A proline in a loop of CheW, the purine-binding chemotaxis protein of Lachnospira, marks the site of interest. Around it lie nonpolar side chains and stretches of strand, which a 77-residue minibinder meets with its first and third helices. All structures and binding outcomes here are computed estimates, and none has been measured.

The target sequence: MASYIKPVVFSLNGHLFGVDISLILSIEKQVKAVRIPNESPCVEGIINLRGDIIPLYDLKKKFTFAGDSANPADKSIIVIRTKDTKLAITVDSVLHIGDVESANISEMPELAKKPGEEVFDRVANINGKLVVLLNVDAILSKEELSDIEKVKEAANKEVENEQD

The starting binder: HESREERENRLLEKFLKEFFSMIKEYYRKDKDDPDIEEITIEALEKKLKEFAKKHDADFLYGKAEQFEFLIKLLINR

Modelled complex:
């Protein structure tokens, strides 16, 4: 009887990342996104998921990876719950991996100057593949949160104007 | 007895922990330096070679790209 996590694993530019399944609200393959101009380069706009206006965020821009997404044709959107907002993330592919025992999880060095700013807090070793586990509550900066609220307000105002 | 996969997984975990410890110690008191990424990559290569020789763990050379990626995540923040 071992302590473990249940990550949903996904790829970005050939690198593996994970978010605990308890934080995943849905995984969508075909969702229309509405681009909304804003000052945060990683905030792409919104999706409308069954009436919910959810900000769309580009983790590739956030992480500034050098790399090649060889086959992005099967892209998906993962909707996660953070402390501040629901967040939609475009990913290159989704992988379903079983439970990961805590013995196969290592803590990454914490180099951030402020508590809770480390987005990459742990690494899981899954059959020799290293999966970076994300602290979803650290993804968004304070500036990005502010811009997301403006984007959501703009999207909601557009809906109000269309009701007539 | 330990299988090949179990041994490789154990050694991978051991190396990862030793490498993360070395990185954390190296940066604990340092000021920002534009050359840090290059120094850290060189330290990875040296540590990997020493560890692989000591533990008969040449399989780790096939995982160097994953470790380099982890370094980039840590440095480019």
């Amino acid at each position: 009887m071992a302590s473990y996590i249940k990550p949903v694993v996904f790829s970005l530019n050939g690198h593996l990342f994970g978010v605990d399944i308890s934080l995943i609200l849905s995984i969508e393959k075909q969702v229309k996104a509405v681009r909304i101009p804003n000052e945060s380069p990683c905030v792409e706009g919104i999706i409308n998921l069954r009436g919910d206006i959810i900000p769309l965020y580009d983790l590739k821009k956030k992480f500034t990876f050098a790399g090649d997404s060889a086959n992005p044709a099967d892209k998906s959107i993962i909707v996660i719950r953070t402390k501040d907002t629901k967040l939609a993330i475009t990913v290159d592919s989704v992988l379903h991996i079983g439970d990961v025992e805590s013995a196969n999880i290592s803590e990454m060095p914490e180099l951030a100057k402020k508590p809770g700013e480390e987005v990459f807090d742990r690494v899981a070793n899954i059959n020799g593949k290293l999966v970076v586990l994300l602290n979803v509550d650290a993804i968004l900066s304070k500036e990005e949160l502010s811009d997301i609220e403006k984007v959501k307000e703009a999207a909601n105002k557009e809906v109000e104007n269309e009701q007539d | 007895h330990e299988s090949r996969e179990e041994r490789e997984n154990r050694l991978l975990e051991k190396f990862l922990k030793e490498f993360f410890s070395m990185i954390k110690e190296y940066y604990r008191k340092d000021k920002d330096d534009p050359d840090i990424e290059e120094i850290t990559i060189e330290a990875l290569e040296k540590k990997l070679k020493e560890f692989a020789k000591k533990h008969d763990a040449d399989f780790l050379y096939g995982k160097a790209e994953q470790f380099e990626f982890l370094i980039k995540l840590l440095i480019n923040r």

Each design alters the current lead, the best binder so far, and is compared with it.

## I23Y

Binder I23, in helix 1, rests against that proline, target P109. What happens with the larger ring of I23Y?

The design ranks far lower, and no reliable complex emerges. Tyrosine may be too bulky for the space beside the proline.

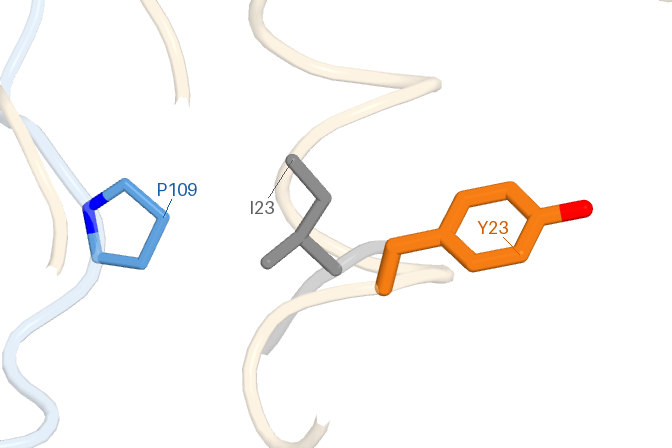
I23Y is overlaid on the lead's pose near P109, with the old side chain gray, the new one orange and the target's residues blue. Here and below, any dashes link polar atoms that lie close in one sampled model; some don't hold up in repeat predictions, and the text doesn't count them.

## F20G

One turn earlier, binder F20 lies across target E107, M108, P109 and V123. Can the binder spare this side chain, as in F20G?

The substitution is predicted to impair binding severely, leaving the binder's placement uncertain. Glycine presumably empties a well-filled space, and it also tends to loosen helices.

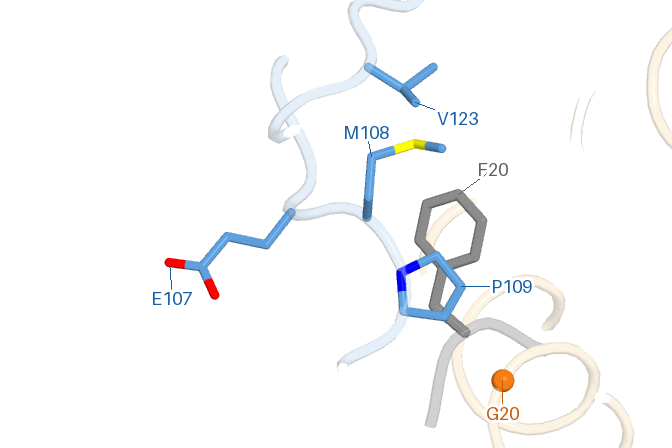
F20G is shown with target E107, M108, P109 and V123.

## L12R

Binder L12, also in helix 1, touches target N125, G128 and L130. How does L12R, with its positive charge, fare?

It ranks much lower. Arginine keeps N125 and G128 but loses L130. Hydrogen bonds vanish from binder N9 to target N104 and N125, and from binder E13 to N125, although binder F69 gains target V132 and binder R77 forms a salt bridge with target E117. The long, charged side chain may disturb the polar network around N125.

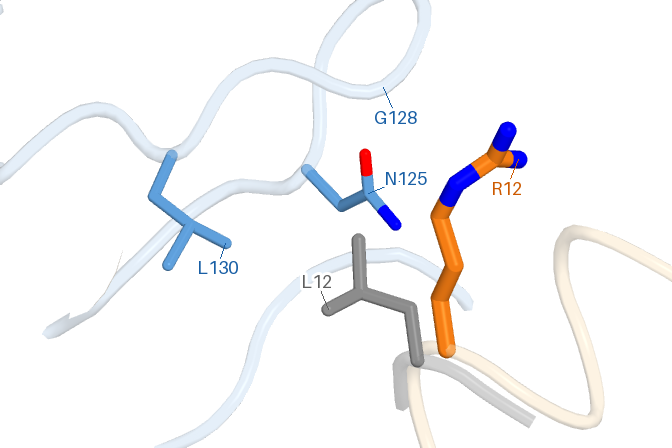
L12R appears beside target N125, G128 and L130.

## N9T

The amide of binder N9, early in helix 1, hydrogen-bonds to target N104 and N125. Can a hydroxyl do that job in N9T?

Predicted binding is greatly impaired, and the binder finds no dependable position. Threonine is probably too short to reproduce the amide's bonds.

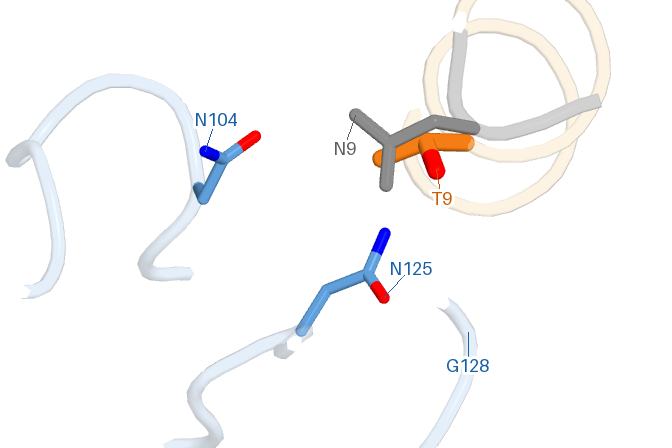
N9T is laid onto the lead's pose by target N104, N125 and G128.

## F69S

In helix 3, binder F69 sits among the rings of target H15, F17 and F65. What follows from the small, polar side chain of F69S?

This design falls far down the ranking, with no clear docking arrangement. Serine likely cannot reach across the aromatic patch.

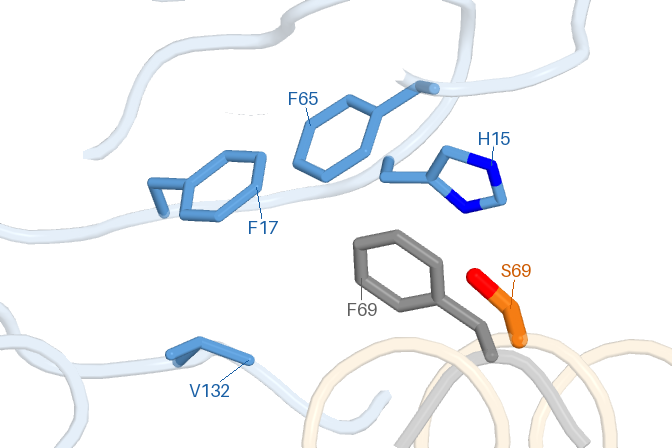
F69S is superimposed on the lead's pose with target H15, F17, F65 and V132.

## F20R

Binder F20 covers target E107, M108, P109 and V123, a mostly nonpolar group that includes an acid. Does F20R suit that mixture?

It ranks far below the lead, and its contacts cannot be trusted. Burying a charge here probably costs more than pairing with E107 could repay.

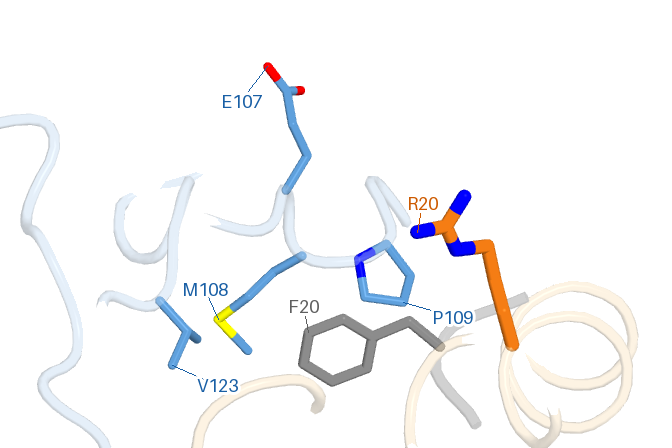
F20R is placed on the lead's pose against target E107, M108, P109 and V123.

## L16G

Midway along helix 1, binder L16 meets target S106 and V123. How much does L16G change?

Modelled binding is sharply impaired, and the complex is poorly defined. Losing the nonpolar cover over V123 is a plausible cause, along with a more flexible helix.

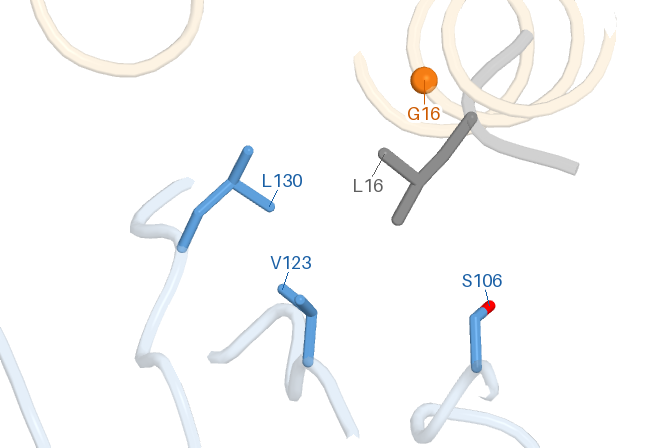
L16G is drawn with target S106, V123 and L130.

## L16K

L16K puts a long carbon chain ending in an amine where leucine touches target S106 and V123. Is that a workable replacement?

The design ranks much lower and has no settled pose. Taken with glycine, this suggests that position 16 needs bulk without charge.

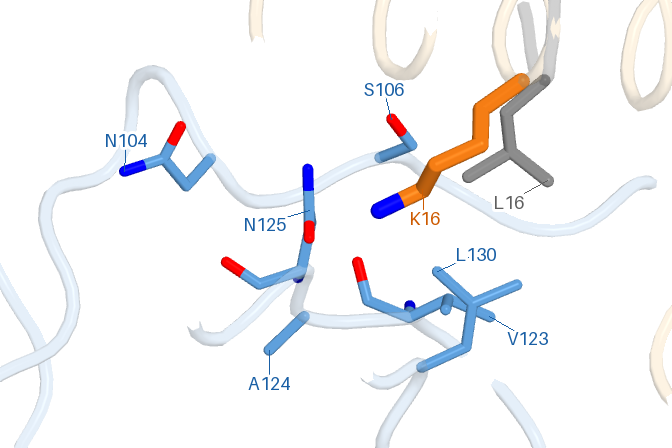
L16K is overlaid on the lead's pose near target S106, V123, N125 and L130.

## F69K

Cations can interact favorably with aromatic rings, such as those of target H15, F17 and F65 around binder F69. What does F69K do?

It is predicted to impair binding heavily, with no convincing placement on CheW. The patch seems to prefer another ring to a flexible, charged chain.

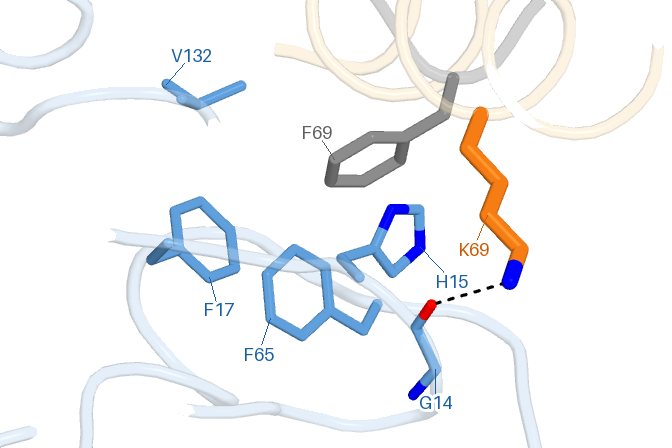
F69K is set on the lead's pose beside target H15, F17, F65 and V132.

## F69Y

F69Y keeps the ring that touches target H15, F17 and F65 and adds a hydroxyl. Does that small addition matter?

The design ranks lower, though the drop is smaller than with serine or lysine. Tyrosine retains the same partners, while binder E13 loses its hydrogen bond and packing with target N125. The hydroxyl may be awkward to bury, but the local contacts leave the cause open.

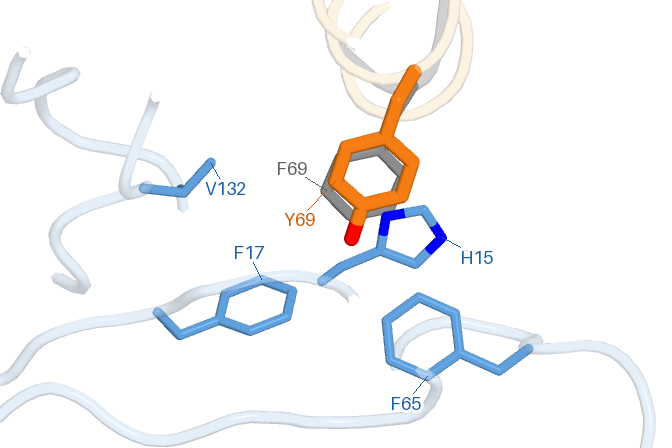
F69Y is shown among target H15, F17, F65 and V132.

## L12Y

Back in helix 1, binder L12 lies against target N125, G128 and L130. Where does L12Y, large but uncharged, rank?

It comes out about level, so the starting binder remains the current lead. Tyrosine keeps only N125. Binder L70 gains target M108, while binder E13 and I23 lose their packing against N125 and P109, respectively. Since tyrosine also gives up L130, arginine's difficulty more likely comes from its charge.

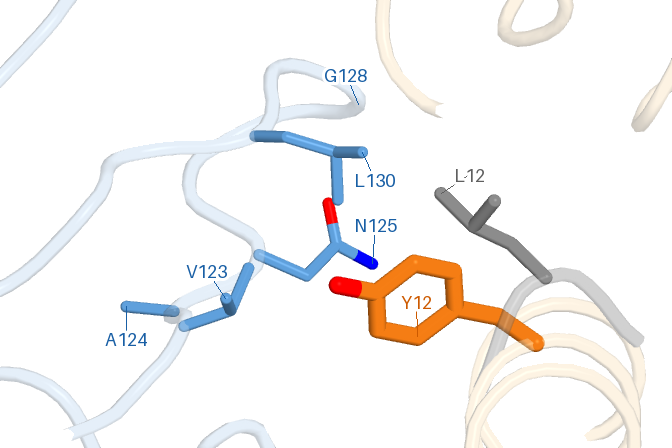
L12Y appears with target V123, N125, G128 and L130.

## R77N

Binder R77, in the loop ending the chain, only grazes target E118 and F120. What comes of the shorter, neutral side chain of R77N?

The design ranks far higher and becomes the current lead. N77 nestles against target F63 and F120 and hydrogen-bonds to the backbone of T64, while its own backbone bonds to target K113. Binder N9 loses its bond to N104, and E13 its contacts with N125. The compact amide apparently anchors the chain's end well enough to outweigh those losses.

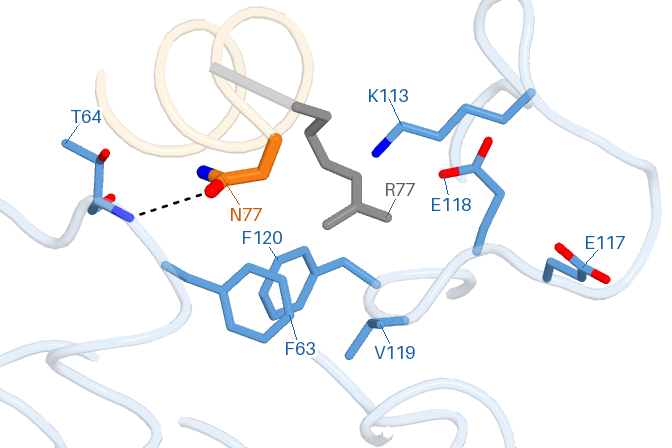
R77N is drawn near target F63, T64, K113, E118 and F120.

## I75W

With N77 carried forward, binder I75 in helix 3 makes only glancing contact with target L111. What does the broad ring of I75W bring?

Predicted binding is strongly impaired. Tryptophan finds no lasting partner on the target, although binder L74 picks up L111. These contacts do not explain the drop.

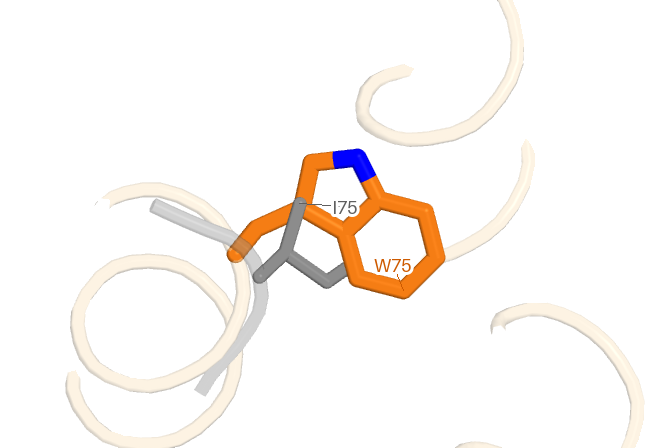
The I75W substitution is shown with no target residue near enough to draw.

## F20I

In the current lead, binder F20 spans target S106, E107, M108, P109 and V123. Can another hydrophobic side chain stand in, as in F20I?

This design ranks lower. Isoleucine reaches only P109, which binder I23 now also touches, and the hydrogen bond from binder E13 moves from target S106 to N125. Alongside glycine and arginine, this suggests that both nonpolar character and the ring's breadth count.

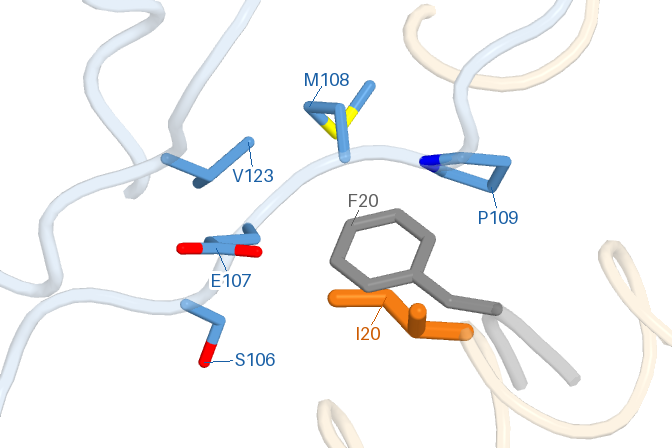
F20I is shown against target S106, E107, M108, P109 and V123.

## E13M

Binder E13, in helix 1, leans on target N104 and hydrogen-bonds to S106. What happens when E13M trades its carboxylate for a thioether?

The substitution is predicted to improve binding, and this design takes the lead. Methionine lies along target N104, I105 and S106, and binder L70 gains contact with V123. Broader packing, with no charge to strip of water, probably repays the lost hydrogen bond.

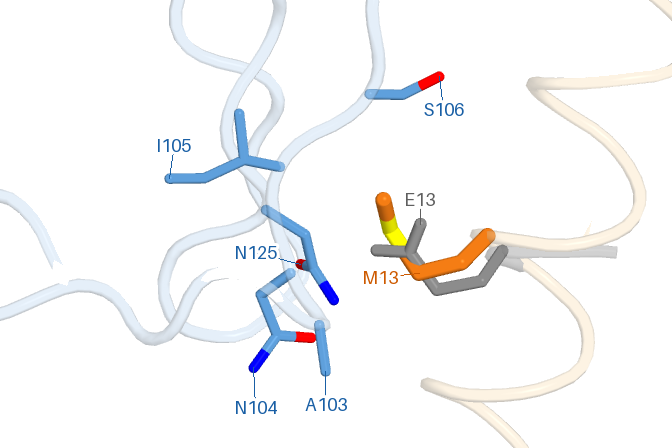
E13M appears alongside target N104, I105, S106 and N125.

## What CheW asks of a binder

The best design overall carries R77N and E13M, ranks far higher than the start, and has a confidently predicted interface.

Its sequence: HESREERENRLLMKFLKEFFSMIKEYYRKDKDDPDIEEITIEALEKKLKEFAKKHDADFLYGKAEQFEFLIKLLINN

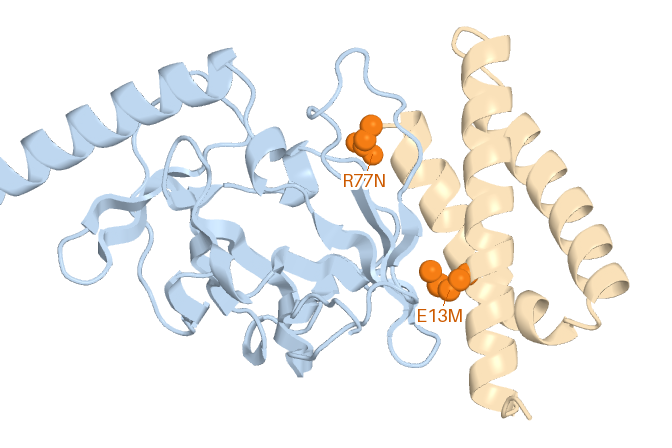
The whole final complex shows the target in pale blue and the binder in pale orange, with M13 and N77 as orange spheres.

The predictions favor a nonpolar center. In helix 1, that means phenylalanine at 20 over target M108, P109 and V123, leucine at 16, and isoleucine at 23 beside the proline. Methionine is preferred to glutamate at 13, along target N104 to S106, while position 12 accepts leucine or tyrosine. In helix 3, phenylalanine at 69 best suits target H15 and F17. Binder F67, L70, L73 and L74 extend the nonpolar face, though no substitution tests them.

At the edges, the predictions favor neutral amides: binder N9 bonding to target N125, and binder N77 bonding to the backbone of target T64 beside F63 and F120. Binder K63 and Q66, also untested, bond to the target backbone at G128 and L130.

The models disfavor positive charge at binder positions 12, 16, 20, 69 and 77, very small side chains at 16, 20 and 69, threonine at 9, and large rings at 23 and 75.